The target is a response regulatory domain-containing protein.

Target sequence: MKRILVVDDDIEVLETIQLILEIGGFKVSALNDGEEVFNRIESFNPDLILLDISLGHIDGRVLCEQLKSIESTSKIPILLISGLYDQKDFTTLNYGQDDFLSKPFQMDVLLKKIAKILSLEQDQSHLLN

Starting binder sequence: SLPEYFDRLIKLAERNKSPIAIYILRNVFQQLVKEFEKKVKKKKKKGDDDDDDDDEEVPVEKPQIKSLAKLLEKYAEEEKQ

In silico complex, binder last:
């Protein structure tokens, strides 16, 4: 069972994403404070991080670059999630992320992107068809 | 299981005021309904029309599904105001 850390300071969006991922068969740790990401990585040992760009006083893009620059965390795949930057230079800038996703999004799109990053078989075929 | 997921979806929809969260919840609801309808159709096509089609992994009852749909439509209308 793959382990996904979700980081988003919007509690209502965070809880909704957690439900989607549990439907997808993942083990989830939900975190609403970007300052706790490194501690949570150590205790949870995620296979992938869903990282929102807007984390209050923390910029998730900067955090993504930091995670990718540190040897102990650089190999953890990161899916960046944006609601405020989907029309800006999102497709031309690389913060080290493995992929990105604009809010709002569809459940099947989120799950397909995660499966692609983690090289999973089509376990969600019984959910989507 | 589908019934468990529908129950959680209802609880989230009752608490959520975020326009983004409501949009996503509505999409989750629509996809779970499609999954339910596929399971009902597969079971009936395998041969028995009048059996207890709601035994295995049957979603919540129709009234609960209708209540959730009404709630999500209400929140979507409030966003436009």
């Amino acid at each position: 069972m793959k382990r996904i850390l979700v980081v988003d300071d919007d509690i209502e969006v965070l809880e909704t994403i957690q439900l989607i991922l549990e439907i997808g068969g993942f083990k989830v740790s939900a975190l609403n404070d970007g300052e706790e990401v490194f501690n949570r990585i150590e205790s949870f040992n995620p296979d992938l991080i869903l990282l929102d760009i807007s984390l209050g006083h923390i910029d998730g893009r900067v955090l993504c670059e930091q995670l990718k620059s540190i040897e102990s965390t650089s190999k953890i795949p990161i899916l960046l999630i944006s609601g405020l930057y989907d029309q800006k230079d999102f497709t031309t800038l690389n913060y080290g992320q493995d992929d990105f996703l604009s809010k709002p999004f569809q459940m099947d799109v989120l799950l397909k992107k995660i499966a692609k990053i983690l090289s999973l078989e089509q376990d969600q075929s019984h959910l989507l068809n | 299981s589908l019934p468990e997921y529908f129950d959680r979806l209802i609880k989230l929809a009752e608490r959520n005021k975020s326009p983004i969260a409501i949009y996503i919840l509505r999409n989750v609801f629509q996809q779970l309904v499609k999954e339910f309808e596929k399971k009902v159709k597969k079971k009936k096509k395998k041969g028995d029309d009048d059996d207890d089609d709601d035994d295995e992994e049957v979603p919540v009852e129709k009234p609960q599904i209708k209540s959730l749909a009404k709630l999500l439509e209400k929140y979507a209308e409030e966003e436009k105001q």

All structures and effects on binding described here are a model's predictions, not measurements.

## Mutant 1

What does Asn16His + Asn27Ser + Lys39Arg + Lys42Arg do to the starting binder? Its Asn16 rests against target Glu12, its Asn27 meets target Gln106 and hydrogen-bonds to the Met107 backbone, and neither lysine holds a contact.

The mutant ranks higher and becomes the working design. His16 and Ser27 preserve those contacts, while binder Tyr23 gains target Phe105 and a few contacts elsewhere disappear. No single replacement can be credited.

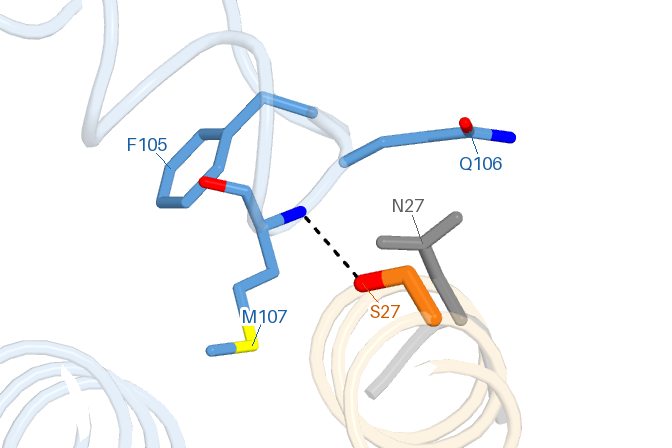
Asn27Ser beside target Phe105, Gln106 and Met107, with the old side chain gray, the new one orange and target residues blue. The close-ups each come from a single predicted structure, whose polar contacts are dashed; only those that persist from model to model count as bonds in the text.

## Mutant 2

How does Tyr23Arg + Lys38Arg fare, given that Tyr23 lies against target Pro104 and Phe105 and Lys38 makes no lasting contact?

The pair is predicted to be neutral and is not kept. Arg23 retains only Pro104, and Arg38 grazes target Ser125 and His126. Arginine's long hydrocarbon stem may partly substitute for the ring.

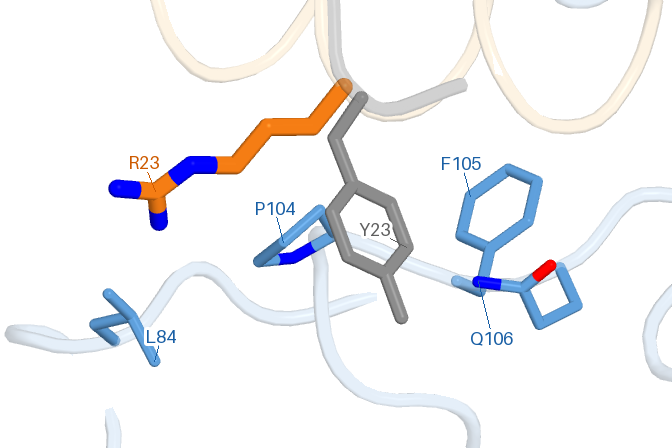
Tyr23Arg with target Leu84, Pro104, Phe105 and Gln106.

## Mutant 3

Lys17 hydrogen-bonds through its backbone to target Glu12, and Ile20 touches target Lys103 and Pro104. What follows from Lys17Asp + Ile20Thr?

The ranking holds level, so the working design stays. Asp17 keeps the bond, which needs no particular side chain. Thr20, branched like isoleucine, keeps both neighbors and adds target Val13.

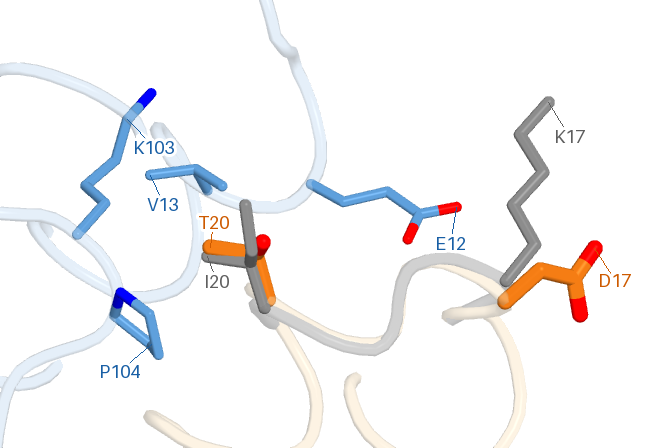
Ile20Thr and Lys17Asp with target Glu12, Val13, Lys103 and Pro104.

## Mutant 4

What happens with Arg15Leu + Ile24Val, where Arg15 forms a salt bridge with target Glu15 and Ile24 sits against target Thr16 and Phe105?

This is a predicted loss. Leu15 cannot form the bridge and only brushes target Glu12, while Val24 keeps both partners with less bulk. Either the missing charge or looser packing could be responsible.

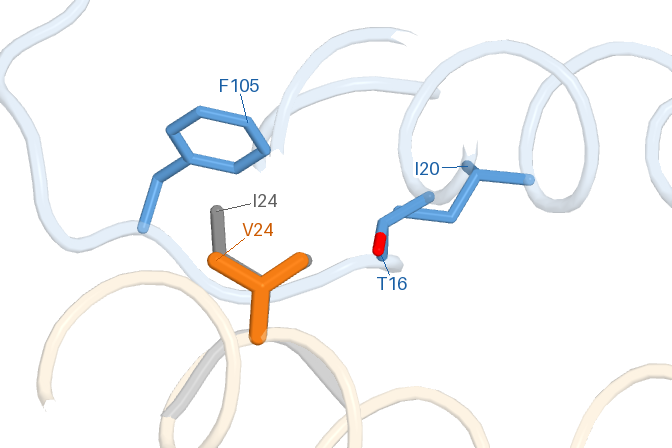
Ile24Val with target Thr16, Ile20 and Phe105.

## Mutant 5

Arg8 leans on target Leu19 and pairs with Glu22, while Lys17's backbone bonds to target Glu12. How does Arg8Glu + Lys17Ser rank?

It is predicted to be tolerated, but is not adopted. The Leu19 contact and backbone bond survive. The salt bridge goes, suggesting that it contributes little.

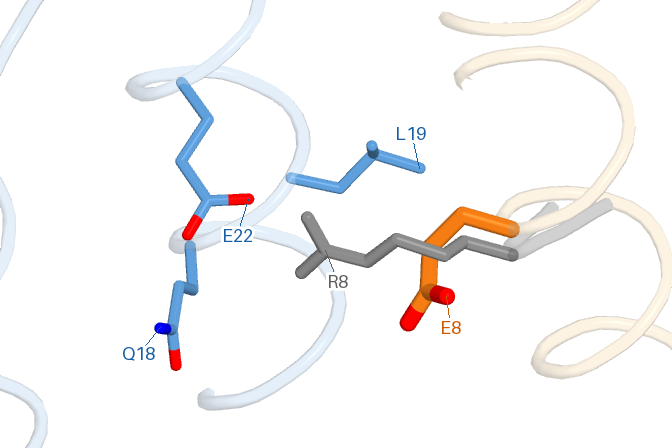
Arg8Glu with target Gln18, Leu19 and Glu22.

## Mutant 6

What about Leu25His + Ser27Gln + Val28Ile + Glu35Ser, all in the second helix? On the target, Leu25 touches Thr16, Ser27 holds Gln106 and the Met107 backbone, Val28 meets Ile20 and Met107, and Glu35 skims Leu128 and Asn129.

The mutant ranks lower. His25 gains a hydrogen bond to target Thr16, Gln27 adds one to the Phe105 backbone, and Ser35 meets Leu128. However, Ile28 trades Met107 for Leu19, and binder residues 17 and 18 lose their backbone bonds to target Glu12. The bulkier side chains may shift the helix.

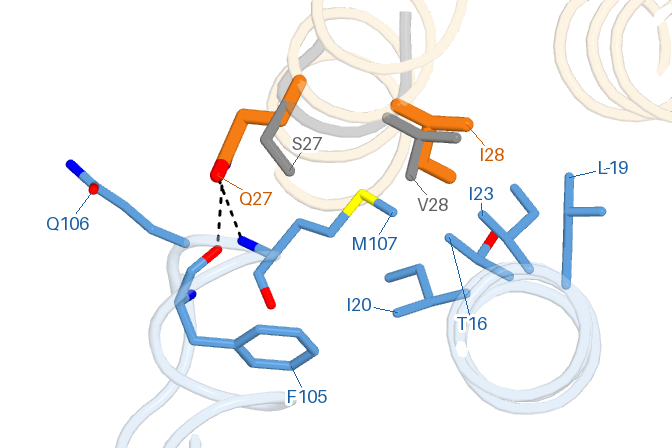
Val28Ile and Ser27Gln with target Thr16, Leu19, Ile20, Ile23, Phe105, Gln106 and Met107.

## Mutant 7

With Leu25 against target Thr16 and Glu35 just reaching target Leu128 and Asn129, what does Leu25Phe + Glu35Gln bring?

It is predicted to be deleterious. Phe25 scarcely meets Thr16, and Gln35 holds no contact. A rigid ring may fit here less well than leucine.

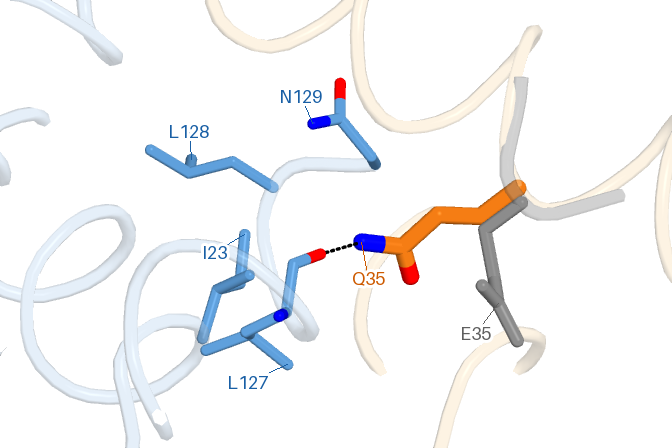
Glu35Gln with target Ile23, Leu127, Leu128 and Asn129.

## Mutant 8

Neither Asp7 in the first helix nor Pro59 in a loop stays in touch with the target. What is the effect of Asp7Ala + Pro59Ser?

A predicted gain makes this the working design. Neither new residue engages the target, and binder Tyr5 loses a hydrogen bond to the target's Glu22 backbone, so contacts do not explain it. Alanine may stabilize the helix.

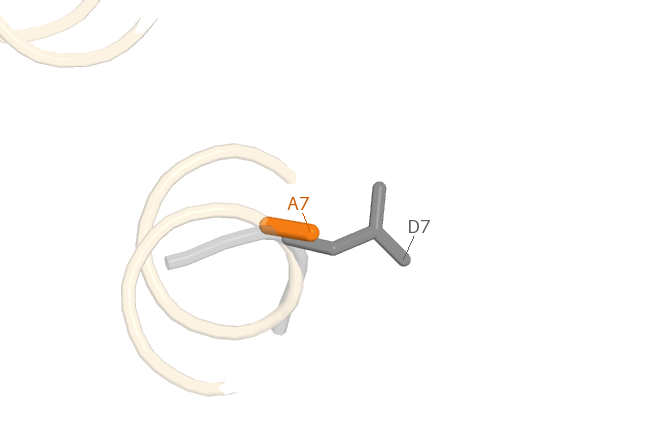
Asp7Ala, with no target residue near enough to draw.

## Mutant 9

Tyr5 lies against target Ile23 and Leu128, whereas Pro63 is outside the interface. Where does Tyr5His + Pro63Val land?

It ranks about the same and is set aside. His5 keeps only Ile23, and Val63 makes no contact. A new hydrogen bond from binder His16 to target Glu15 may compensate.

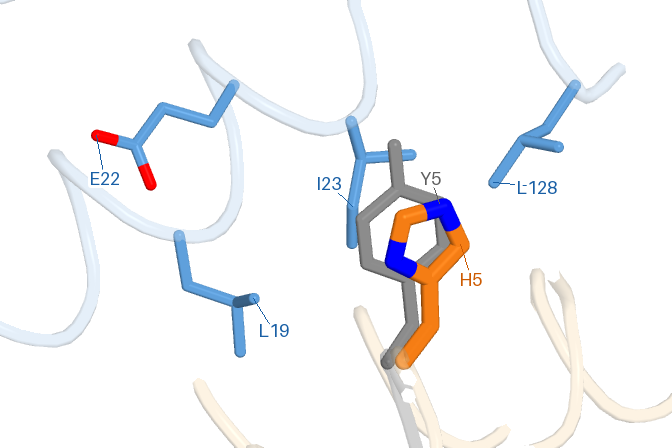
Tyr5His with target Leu19, Glu22, Ile23 and Leu128.

## Mutant 10

What comes of Leu12Pro + Lys17Arg + Ser27Thr + Arg39Tyr? On the target, Leu12 covers Glu15 and Leu19, Ser27 engages Gln106 and Met107, and Lys17 and Arg39 graze Glu12 and Leu128, respectively.

The predicted loss is large, and the model cannot place the binder reliably. Proline is the likeliest cause, since it lacks the backbone hydrogen a helix needs, though it is not tested alone.

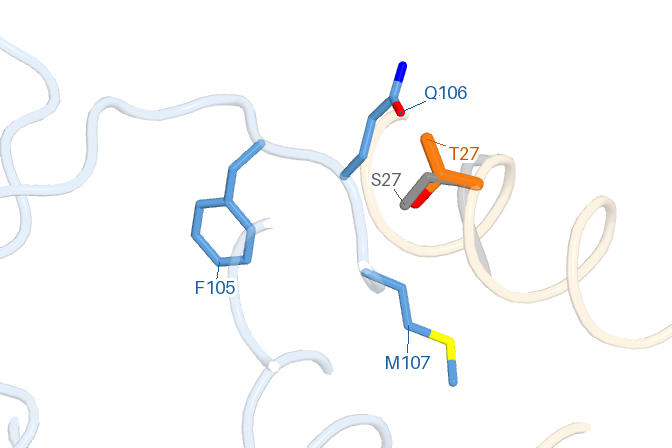
Ser27Thr with target Phe105, Gln106 and Met107.

## Mutant 11

How does Tyr5Phe + Ile20Arg compare, when Tyr5 contacts target Ile23 and Leu128 and Ile20 contacts target Val13, Lys103 and Pro104?

It is predicted to be damaging. Phe5 keeps its partners and adds target Glu22. Arg20 leaves its patch to form a salt bridge with target Asp10 and a hydrogen bond with Tyr85. Lost packing and repulsion from nearby Lys103 may outweigh those bonds.

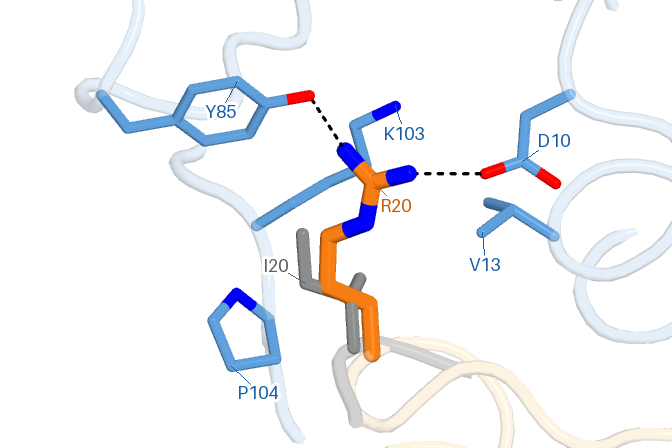
Ile20Arg with target Asp10, Val13, Tyr85, Lys103 and Pro104.

## Mutant 12

On the target, Tyr5 meets Ile23 and Leu128, Arg15 pairs with Glu15, Ile24 touches Thr16 and Phe105, and Arg39 brushes Leu128. What does Tyr5Ile + Arg15Lys + Ile24Met + Arg39Leu do?

The combination ranks lower. Lys15 keeps the bridge, Met24 also reaches target Val13 and Pro104, and Leu39 settles against Leu128. Yet Ile5 loses Leu128, and binder Tyr23 loses a hydrogen bond to target Gln106. Wider contact need not mean better fit.

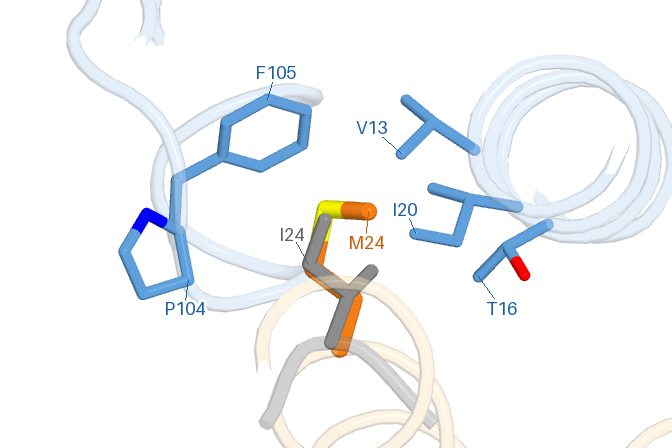
Ile24Met with target Val13, Thr16, Ile20, Pro104 and Phe105.

## Mutant 13

What results from Ser27Gly + Leu32Phe, given Ser27's hold on target Gln106 and the Met107 backbone, and Leu32's faint contact with target Ile23 and Leu128?

The mutant ranks far lower. Phe32 rests on Ile23, but Gly27 loses the hydrogen bond and hardly reaches Gln106. Glycine probably removes an anchor and loosens the helix, although the added ring may contribute.

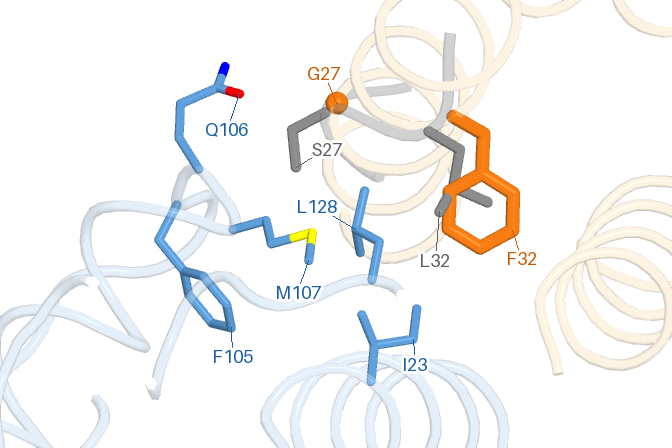
Leu32Phe and Ser27Gly with target Ile23, Phe105, Gln106, Met107 and Leu128.

## Mutant 14

How does Tyr5His + Ile20Thr + Tyr23Phe + Gln31Met perform? On the target, Tyr5 touches Ile23 and Leu128, Ile20 touches Val13, Lys103 and Pro104, Tyr23 spans Pro104 to Gln106 and hydrogen-bonds to the latter, and Gln31 meets Met107.

The outcome is a predicted loss. Thr20 and Met31 preserve their contacts, but His5 gives up Leu128, and Phe23 lacks the hydroxyl for the Gln106 bond. These two losses may add up.

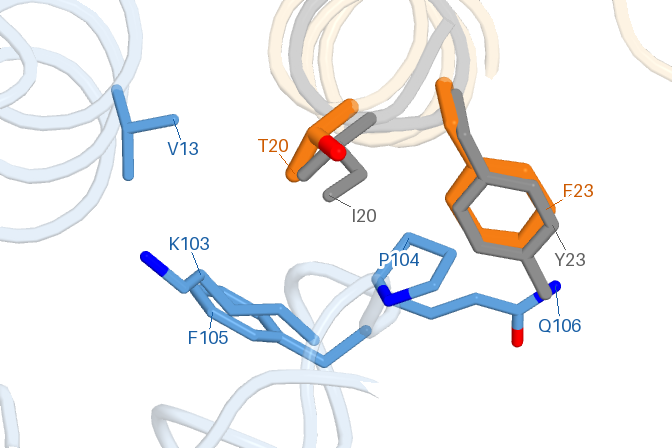
Tyr23Phe and Ile20Thr with target Val13, Lys103, Pro104, Phe105 and Gln106.

## Mutant 15

Lys17 now only skims target Glu12, and Leu25 sits on target Thr16. What does Lys17Phe + Leu25Phe change?

The pair is predicted to be deleterious. Phe17 lies against Glu12, but Phe25 again makes little contact with Thr16. As in mutant 7, the ring at position 25 is suspect.

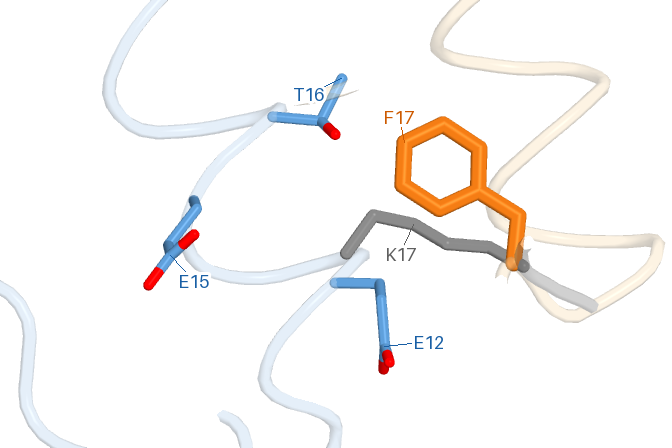
Lys17Phe with target Glu12, Glu15 and Thr16.

## Mutant 16

What happens with Glu4Tyr + Ile20Thr, where Glu4 has no regular partner and Ile20 touches target Val13, Lys103 and Pro104?

This is predicted to be beneficial and becomes the working design. Thr20 keeps all three neighbors and Tyr4 finds none, so contacts offer no explanation. Ile20Thr brought no gain in mutants 3 or 14, which hints at a role for Tyr4 without isolating it.

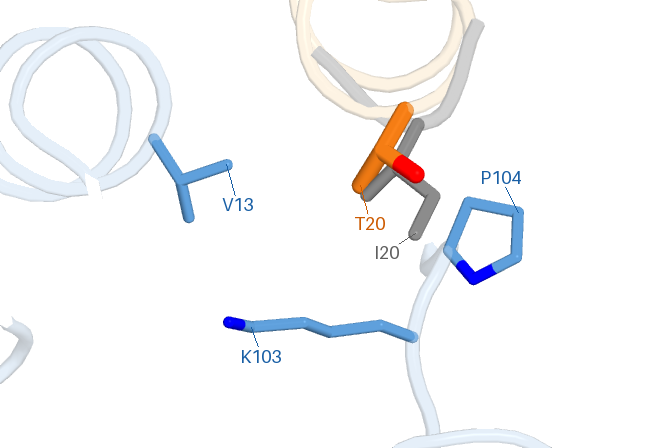
Ile20Thr with target Val13, Lys103 and Pro104.

## Mutant 17

Tyr5 now spans target Leu19, Ile23 and Leu128, while Asp55 sits in a loop outside the interface. How does Tyr5His + Asp55Arg fare?

It ranks lower. His5 retains only Ile23, Arg55 makes no contact, and binder His16 swaps its bond to the target's Glu12 backbone for one to Glu15. The smaller ring may cost more than in mutant 9 because tyrosine now covers more surface.

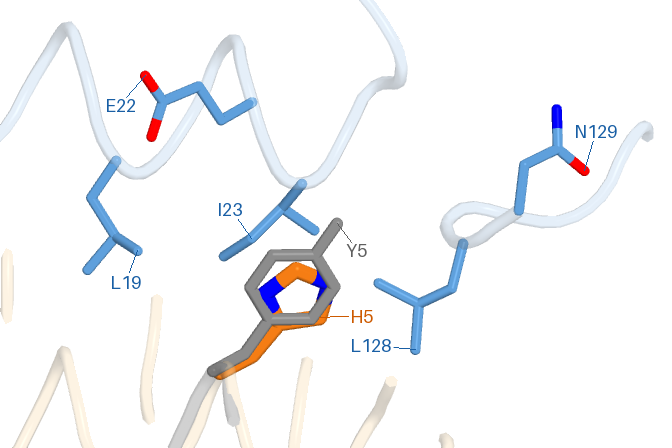
Tyr5His with target Leu19, Glu22, Ile23, Leu128 and Asn129.

## Mutant 18

What does Leu9Tyr + His16Lys + Ser18Asn + Arg39Trp yield? Leu9 touches target Leu19, and the other three hydrogen-bond to the target: His16 to Thr16 and the Glu12 backbone, Ser18 to Glu12, and Arg39 to the Leu128 backbone.

The set is predicted to be damaging. Lys16 pairs with target Glu15, Asn18 adds a bond to Asp10, and Trp39 lies on Leu128. However, Tyr9 only grazes Leu19, and the hydrogen bonds of His16 and Arg39 vanish, which may outweigh the additions.

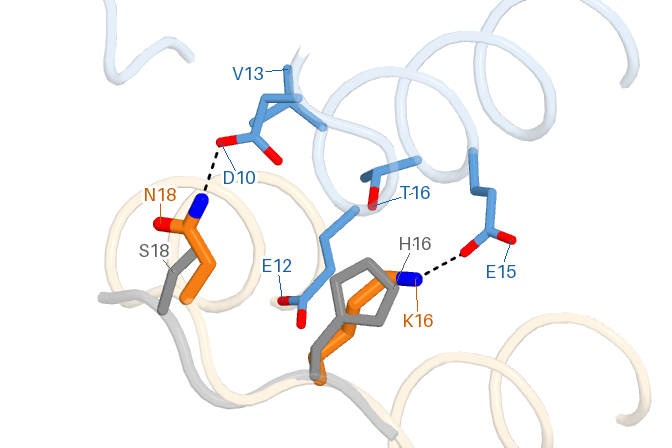
His16Lys and Ser18Asn with target Asp10, Glu12, Val13, Glu15 and Thr16.

## Mutant 19

With Tyr5 against target Leu19, Ile23 and Leu128, and Glu61 clear of the target, where does Tyr5His + Glu61Ser rank?

It ranks lower. Ser61 makes no contact, His5 loses Leu19, and binder Tyr23 lets go of target Gln106. Again, histidine seems to cover this hydrophobic patch less well.

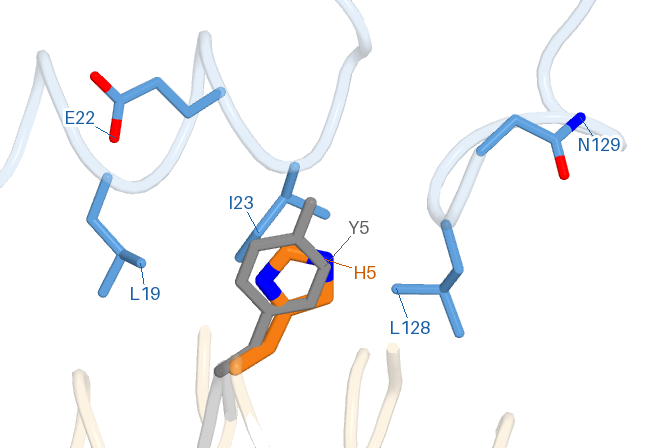
Tyr5His with target Leu19, Glu22, Ile23, Leu128 and Asn129.

## The final design

Mutant 16 is the best overall, ranking far higher than the start, with a confidently predicted interface. It carries Glu4Tyr + Asp7Ala + Asn16His + Ile20Thr + Asn27Ser + Lys39Arg + Lys42Arg + Pro59Ser.

Final binder sequence: SLPYYFARLIKLAERHKSPTAIYILRSVFQQLVKEFEKRVKRKKKKGDDDDDDDDEEVSVEKPQIKSLAKLLEKYAEEEKQ

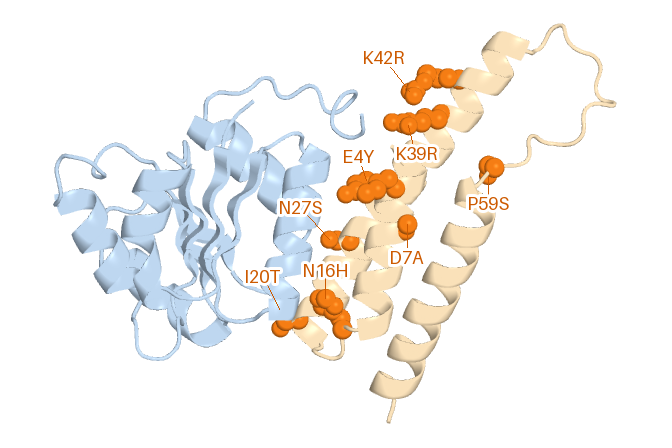
The final complex, with the target pale blue, the binder pale orange and side chains that differ from the start as orange spheres.

## What this target wants

Because every mutant combines replacements, these preferences are inferences. The predictions favor hydrophobic cover for the target's Thr16, Leu19, Ile20, Ile23, Phe105 and Met107, supplied by binder Tyr5, Leu9, Leu12, Ile24, Leu25 and Val28. Binder position 20 suits a compact, branched side chain against target Val13, Lys103 and Pro104.

Around this core, they favor a small hydrogen-bonding residue at binder position 27 for the target's Met107 backbone, Tyr23 beside target Gln106, His16 beside target Glu12 and Thr16, and a positive charge at 15 facing target Glu15. Binder positions 8 and 17 appear more forgiving.

The predictions argue against proline at binder position 12, glycine at 27, arginine at 20 and rings at 25. They also caution against adding contacts at the expense of the existing fit.